Scientist: The target is the ribonuclease P protein component from Tsuneonella.

Target sequence: MTVQTIRKRADFLAANRGVRVARPGFILLAHPNGGRGKRFGITVTKRVGNAVVRNRMKRRFRELLRDALPSEGLADHDHVLIGRDGGIERDFSALREELGVALARAAKGQGDPPRRRARNR

Starting minibinder: DEEEDREFAEDAREVIANVEEAARLGPELYRDYILILASMFEGMDEEEMPPEIQRLAQRARELMEAAQ

All structures and binding outcomes here are predicted rather than measured.

Does the binder change E14F improve binding, or is it a liability?

Colleague: It's predicted to be a liability. Glu14, on the binder's first helix, lies against target Arg116 and forms a salt bridge with it. Phenylalanine still touches that arginine and reaches target Ala118, but cannot pair with a charge. Among other shifts, binder Glu7 loses its bridge to target Arg17. The new contacts apparently don't repay the lost ones.

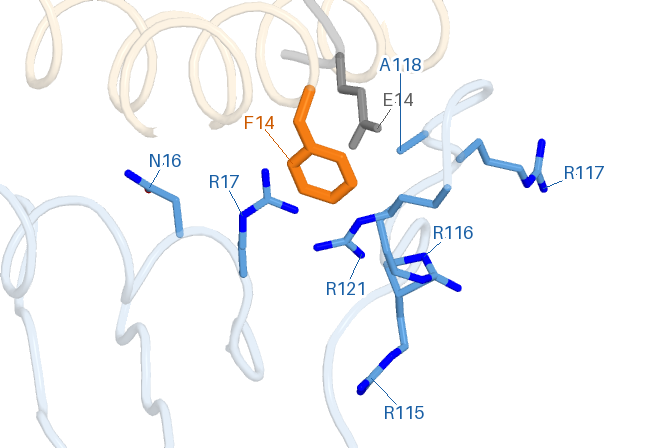
E14F near target Arg116 and Ala118, with the old side chain gray, the new one orange and target residues blue. In every panel, a dashed line is a polar contact in that particular model; only those that persist from model to model count as bonds in the text.

Scientist: In which direction does E4D+E14Y push binding?

Colleague: Sharply downward, in the prediction. In the starting design, binder Glu4 rests against target Ala10, and binder Glu14 pairs with target Arg116. This mutant shortens the first side chain and makes the second an uncharged aromatic. It has no reliably modelled placement, and neither change can be blamed alone.

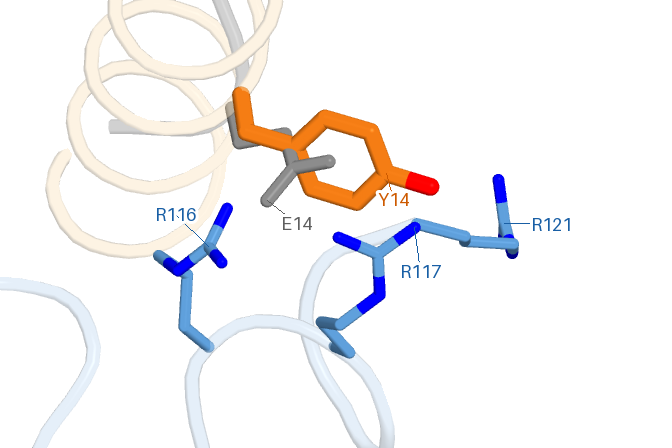
E14Y, overlaid on the earlier pose, beside target Arg116, Arg117 and Arg121.

Scientist: Assume N18D is introduced. Is binding predicted to drop?

Colleague: Yes, it's predicted to drop steeply. Asn18, on the binder's first helix, only grazes target Arg116. An acid might seem welcome near arginine, yet with aspartate the binder finds no convincing position. The contacts don't explain the loss.

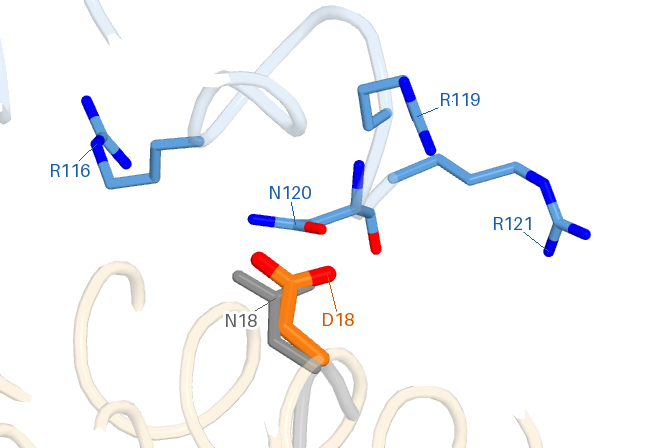
N18D, overlaid on the earlier pose, near target Arg116, Arg119 and Asn120.

Scientist: Would the L35W mutant bind better or worse than the incumbent, which is still the starting design?

Colleague: Far worse, as computed. Leu35, on the binder's second helix, nestles against target Ile27 and Arg84. Tryptophan is also hydrophobic, but its double ring may be too bulky there. That is an inference, since the mutant's docking is uncertain.

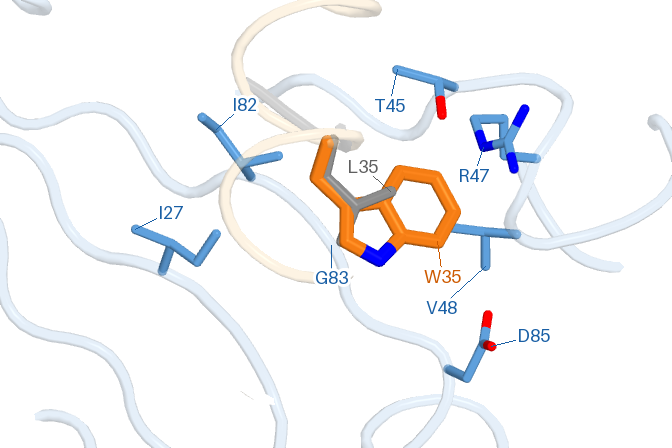
L35W, overlaid on the earlier pose, among target Ile27, Arg47, Val48 and Ile82.

Scientist: With L35H, is binding tightened or loosened?

Colleague: Greatly loosened, by the look of the prediction. Histidine is smaller than tryptophan, yet it too gives no trustworthy complex, so bulk alone is an unlikely explanation. A flat, polar ring probably substitutes poorly for leucine's branched hydrocarbon against target Ile27 and the stem of Arg84.

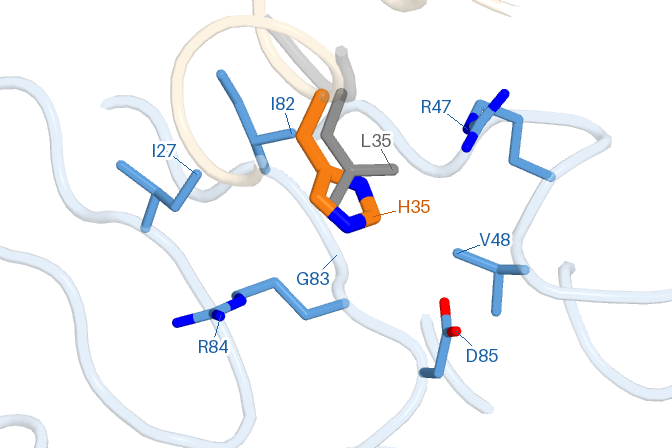
L35H with target Ile27, Val48, Ile82 and Arg84.

Scientist: Does A38E help binding or hinder it?

Colleague: It's predicted to help, and this mutant becomes the incumbent. Ala38, on the binder's second helix, simply touches target Thr45. Glutamate keeps that contact, adds a hydrogen bond to the threonine, and reaches target Arg47 to make a salt bridge. Binder Arg31 also gains a bridge to target Asp85, though it now sits against the like-charged target Arg47. The gain plausibly comes from engaging polar partners that alanine's methyl group cannot use.

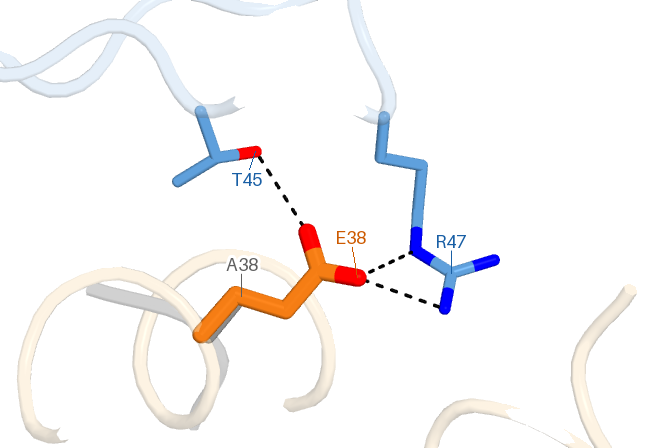
A38E beside target Thr45 and Arg47.

Scientist: With A38E carried forward, which way does L35G move binding?

Colleague: Far downward, according to the prediction. In the incumbent, binder Leu35 leans on target Arg47 and Arg84. Glycine removes the side chain altogether and tends to destabilize helices. Either effect could explain why no dependable binding arrangement emerges.

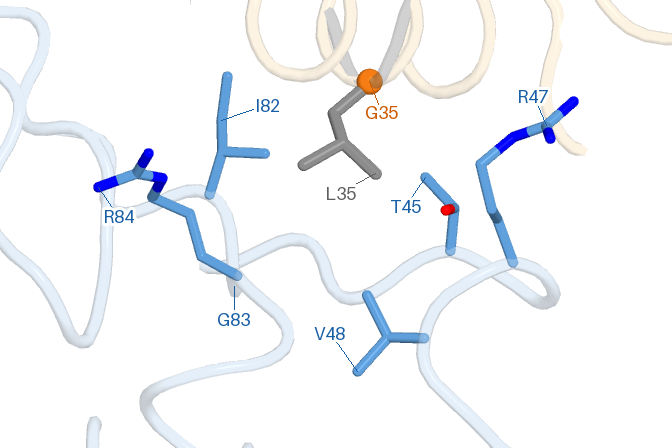
L35G, overlaid on the earlier pose, near target Arg47, Ile82 and Arg84.

Scientist: Suppose E28D+A67K is introduced. Is binding expected to fall?

Colleague: No, it's expected to stay about level, and the incumbent stays. Glu28, on the binder's second helix, bridges to target Arg84, whereas the shorter aspartate hardly reaches it. Ala67, on the third helix, just brushes target Arg47, and lysine there makes no lasting contact. This suggests that the Glu28 bridge is dispensable.

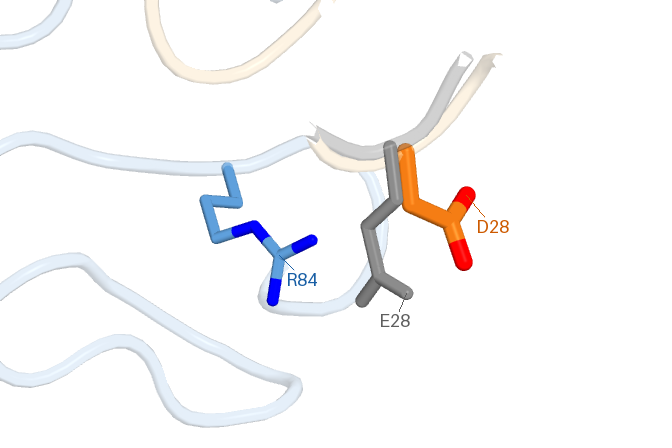
E28D beside target Arg84.

Scientist: Would L25A bind better or worse than the incumbent?

Colleague: Neither; it's modelled as about the same and isn't kept. Leu25, at the end of the binder's first helix, has only a glancing contact with target Arg115, and alanine has no persistent one. There seems to be little to lose by trimming it.

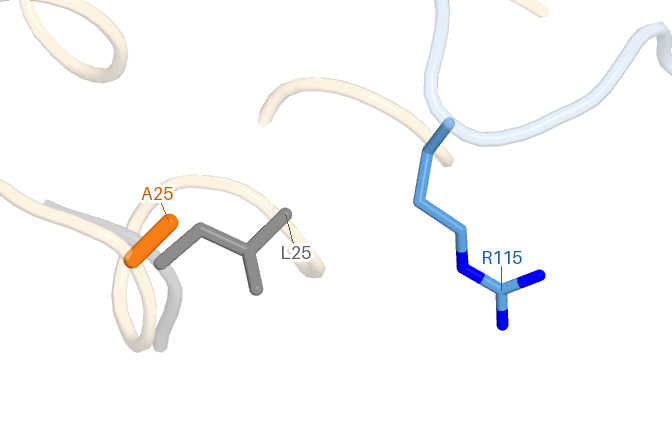
L25A near target Arg115.

Scientist: Does Y33W+S39T tighten binding or loosen it?

Colleague: The prediction is tighter binding, so both changes join A38E in the incumbent. Both lie on the binder's second helix. Trp33 rests against target Arg20 as tyrosine did, a pairing that suits an aromatic ring. Thr39 keeps serine's contact with target Thr43 and, with an extra methyl group, also meets target Ile82. Binder Glu28 loses its bridge to target Arg84. The added hydrophobic contact is a plausible reason for the gain, but neither change is tested alone.

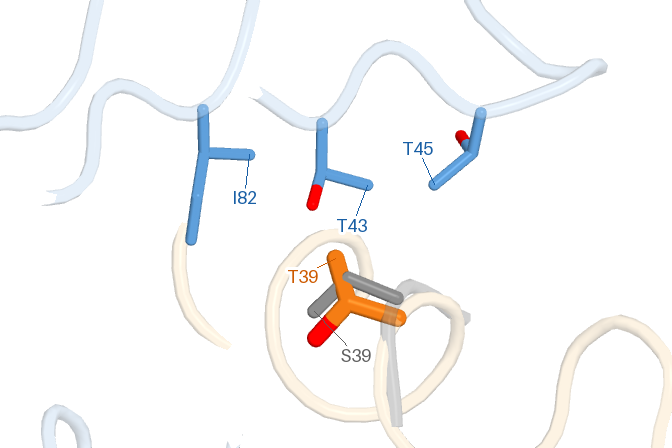
S39T with target Thr43, Thr45 and Ile82.

Scientist: Is F8Y+D11S an improvement or a liability?

Colleague: A predicted liability. On the binder's first helix, Tyr8 retains phenylalanine's contact with target Leu13. Ser11, however, only skims target Arg17, where aspartate made a salt bridge. Binder Glu7 also loses its bridge to that arginine, although binder Glu14 picks one up. Poorer charge pairing there is the likelier cause, but the tyrosine can't be cleared.

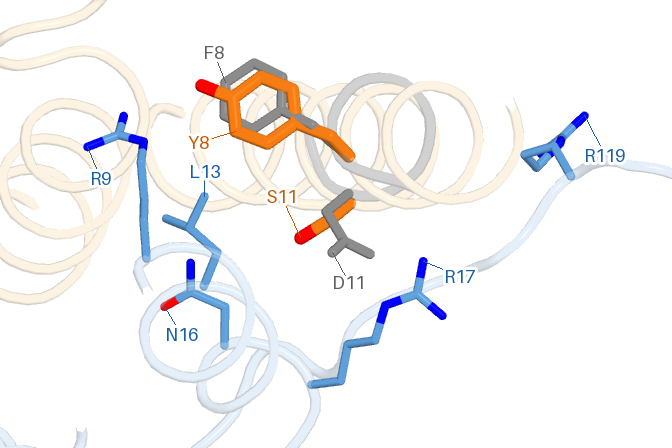
F8Y+D11S near target Leu13, Asn16 and Arg17.

Scientist: In which direction does E4K+W33D push binding?

Colleague: Strongly downward, as modelled. Binder Glu4 is by now scarcely in contact with target Ala10, and lysine finds no stable partner. Asp33 forms salt bridges with target Arg20 and Arg115, but gives up the aromatic surface that lay against Arg20. That surface may matter more than the bridges, or the added lysine may be unwelcome near such a basic target. This mutant can't separate the two.

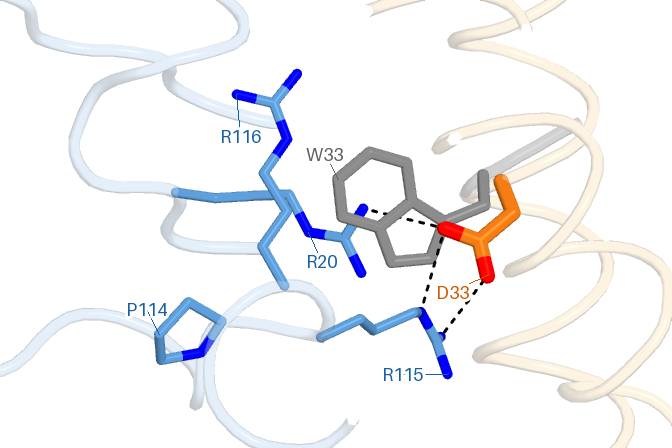
W33D with target Arg20, Pro114 and Arg115.

Scientist: Assume E38F is introduced. Is binding predicted to drop?

Colleague: Yes, a drop is predicted. Phenylalanine touches target Thr45, Lys46 and Arg47, but forfeits glutamate's hydrogen bond and salt bridge. Binder Ile34 and Leu35 also come away from target Arg47, and Leu35 trades target Arg84 for Ile82. Since glutamate outperforms both alanine and phenylalanine, its polar interactions seem to count for more than filling space.

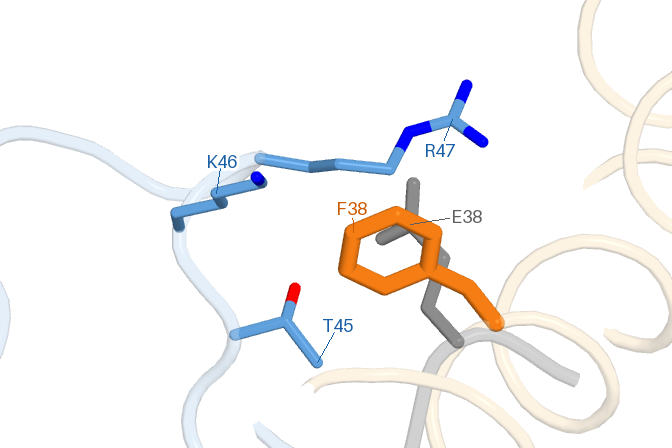
E38F beside target Thr45, Lys46 and Arg47.

Scientist: Would E14F, made on the present incumbent, bind better or worse?

Colleague: Worse, the prediction says, as it did on the starting design. The ring lies against target Arg116 and Arg117, but the salt bridge to Arg116 is gone. This time no contacts are lost elsewhere, which strengthens the inference that the charge of binder Glu14 matters.

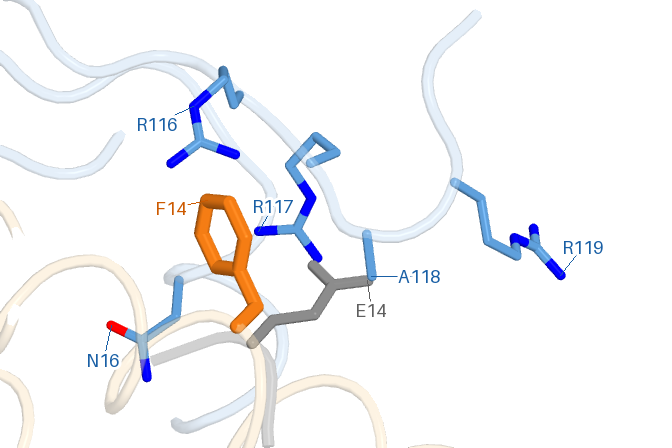
E14F near target Arg116, Arg117 and Ala118.

Scientist: With L35I+M40W, is binding tightened or loosened?

Colleague: Much loosened, going by the prediction. Binder Leu35 normally contacts target Arg47 and Arg84, while Met40, at the end of the same helix, touches target Leu13 and makes a backbone hydrogen bond to target Arg9. The mutant can't be placed with any assurance. Isoleucine branches closer to the backbone, and tryptophan is larger and stiffer than methionine, so either could spoil the fit.

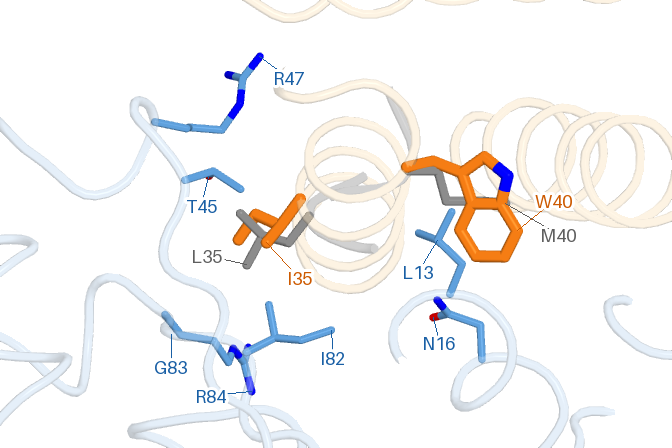
L35I+M40W, overlaid on the earlier pose, with target Leu13, Arg47 and Arg84.

Scientist: Does D11F+D32E improve binding, or does it cost something?

Colleague: It carries a large predicted cost. Binder Phe11 still touches target Arg17 but loses aspartate's salt bridge, and binder Glu7 loses its bridge there too, while Glu14 gains one. On the binder's second helix, Glu32 keeps aspartate's contacts with target Ile27 and Arg84, reaches target Ala22 and bridges to target Arg20. It also approaches the like-charged target Asp112, and binder Ile34 and Leu35 lose touch with target Arg47. Lost pairing, repulsion and shifted packing could all contribute.

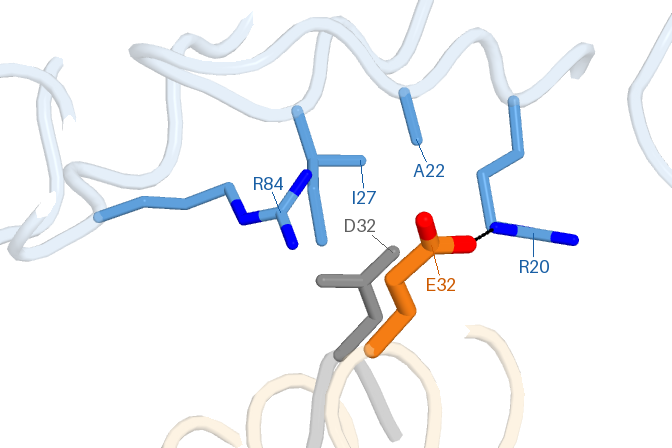
D32E among target Arg20, Ala22, Ile27 and Arg84.

Scientist: Which design comes out best overall?

Colleague: The one carrying Y33W+A38E+S39T. It's predicted to bind far better than the start, with a confidently modelled interface.

Final sequence: DEEEDREFAEDAREVIANVEEAARLGPELYRDWILILETMFEGMDEEEMPPEIQRLAQRARELMEAAQ

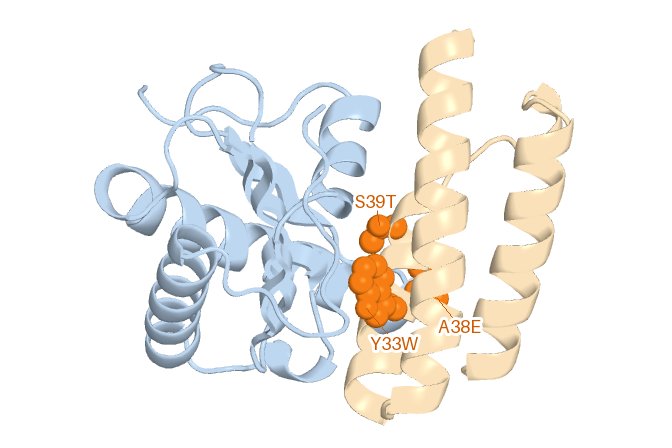
The whole final complex, with the target pale blue, the binder pale orange and the side chains from Y33W+A38E+S39T as orange spheres.

Scientist: What does this target want from a binder?

Colleague: The predictions favor well-placed acids around a closely fitting second helix. Binder Glu38 engages target Thr45 and Arg47, and binder Asp32 pairs with target Arg84. On the first helix, Glu7 and Asp11 meet target Arg17, and Glu14 meets target Arg116.

For packing, they favor leucine at binder position 35, where tryptophan, histidine and glycine all fare badly. They also favor an aromatic at 33 against target Arg20 together with threonine at 39 against target Thr43 and Ile82, though those are supported only as a pair. Binder Phe8 and Met40 give hydrophobic cover to target Leu13, while Leu25 and Glu28 look more forgiving.

They argue against replacing the acids at 14 and 38 with aromatics, and probably against removing the one at 11. They also warn against adding negative charge just because the target is rich in arginine: aspartate at 18, or at 33 alongside E4K, is predicted to bind far worse. An acid seems to pay where it reaches a partner while preserving the packing around it.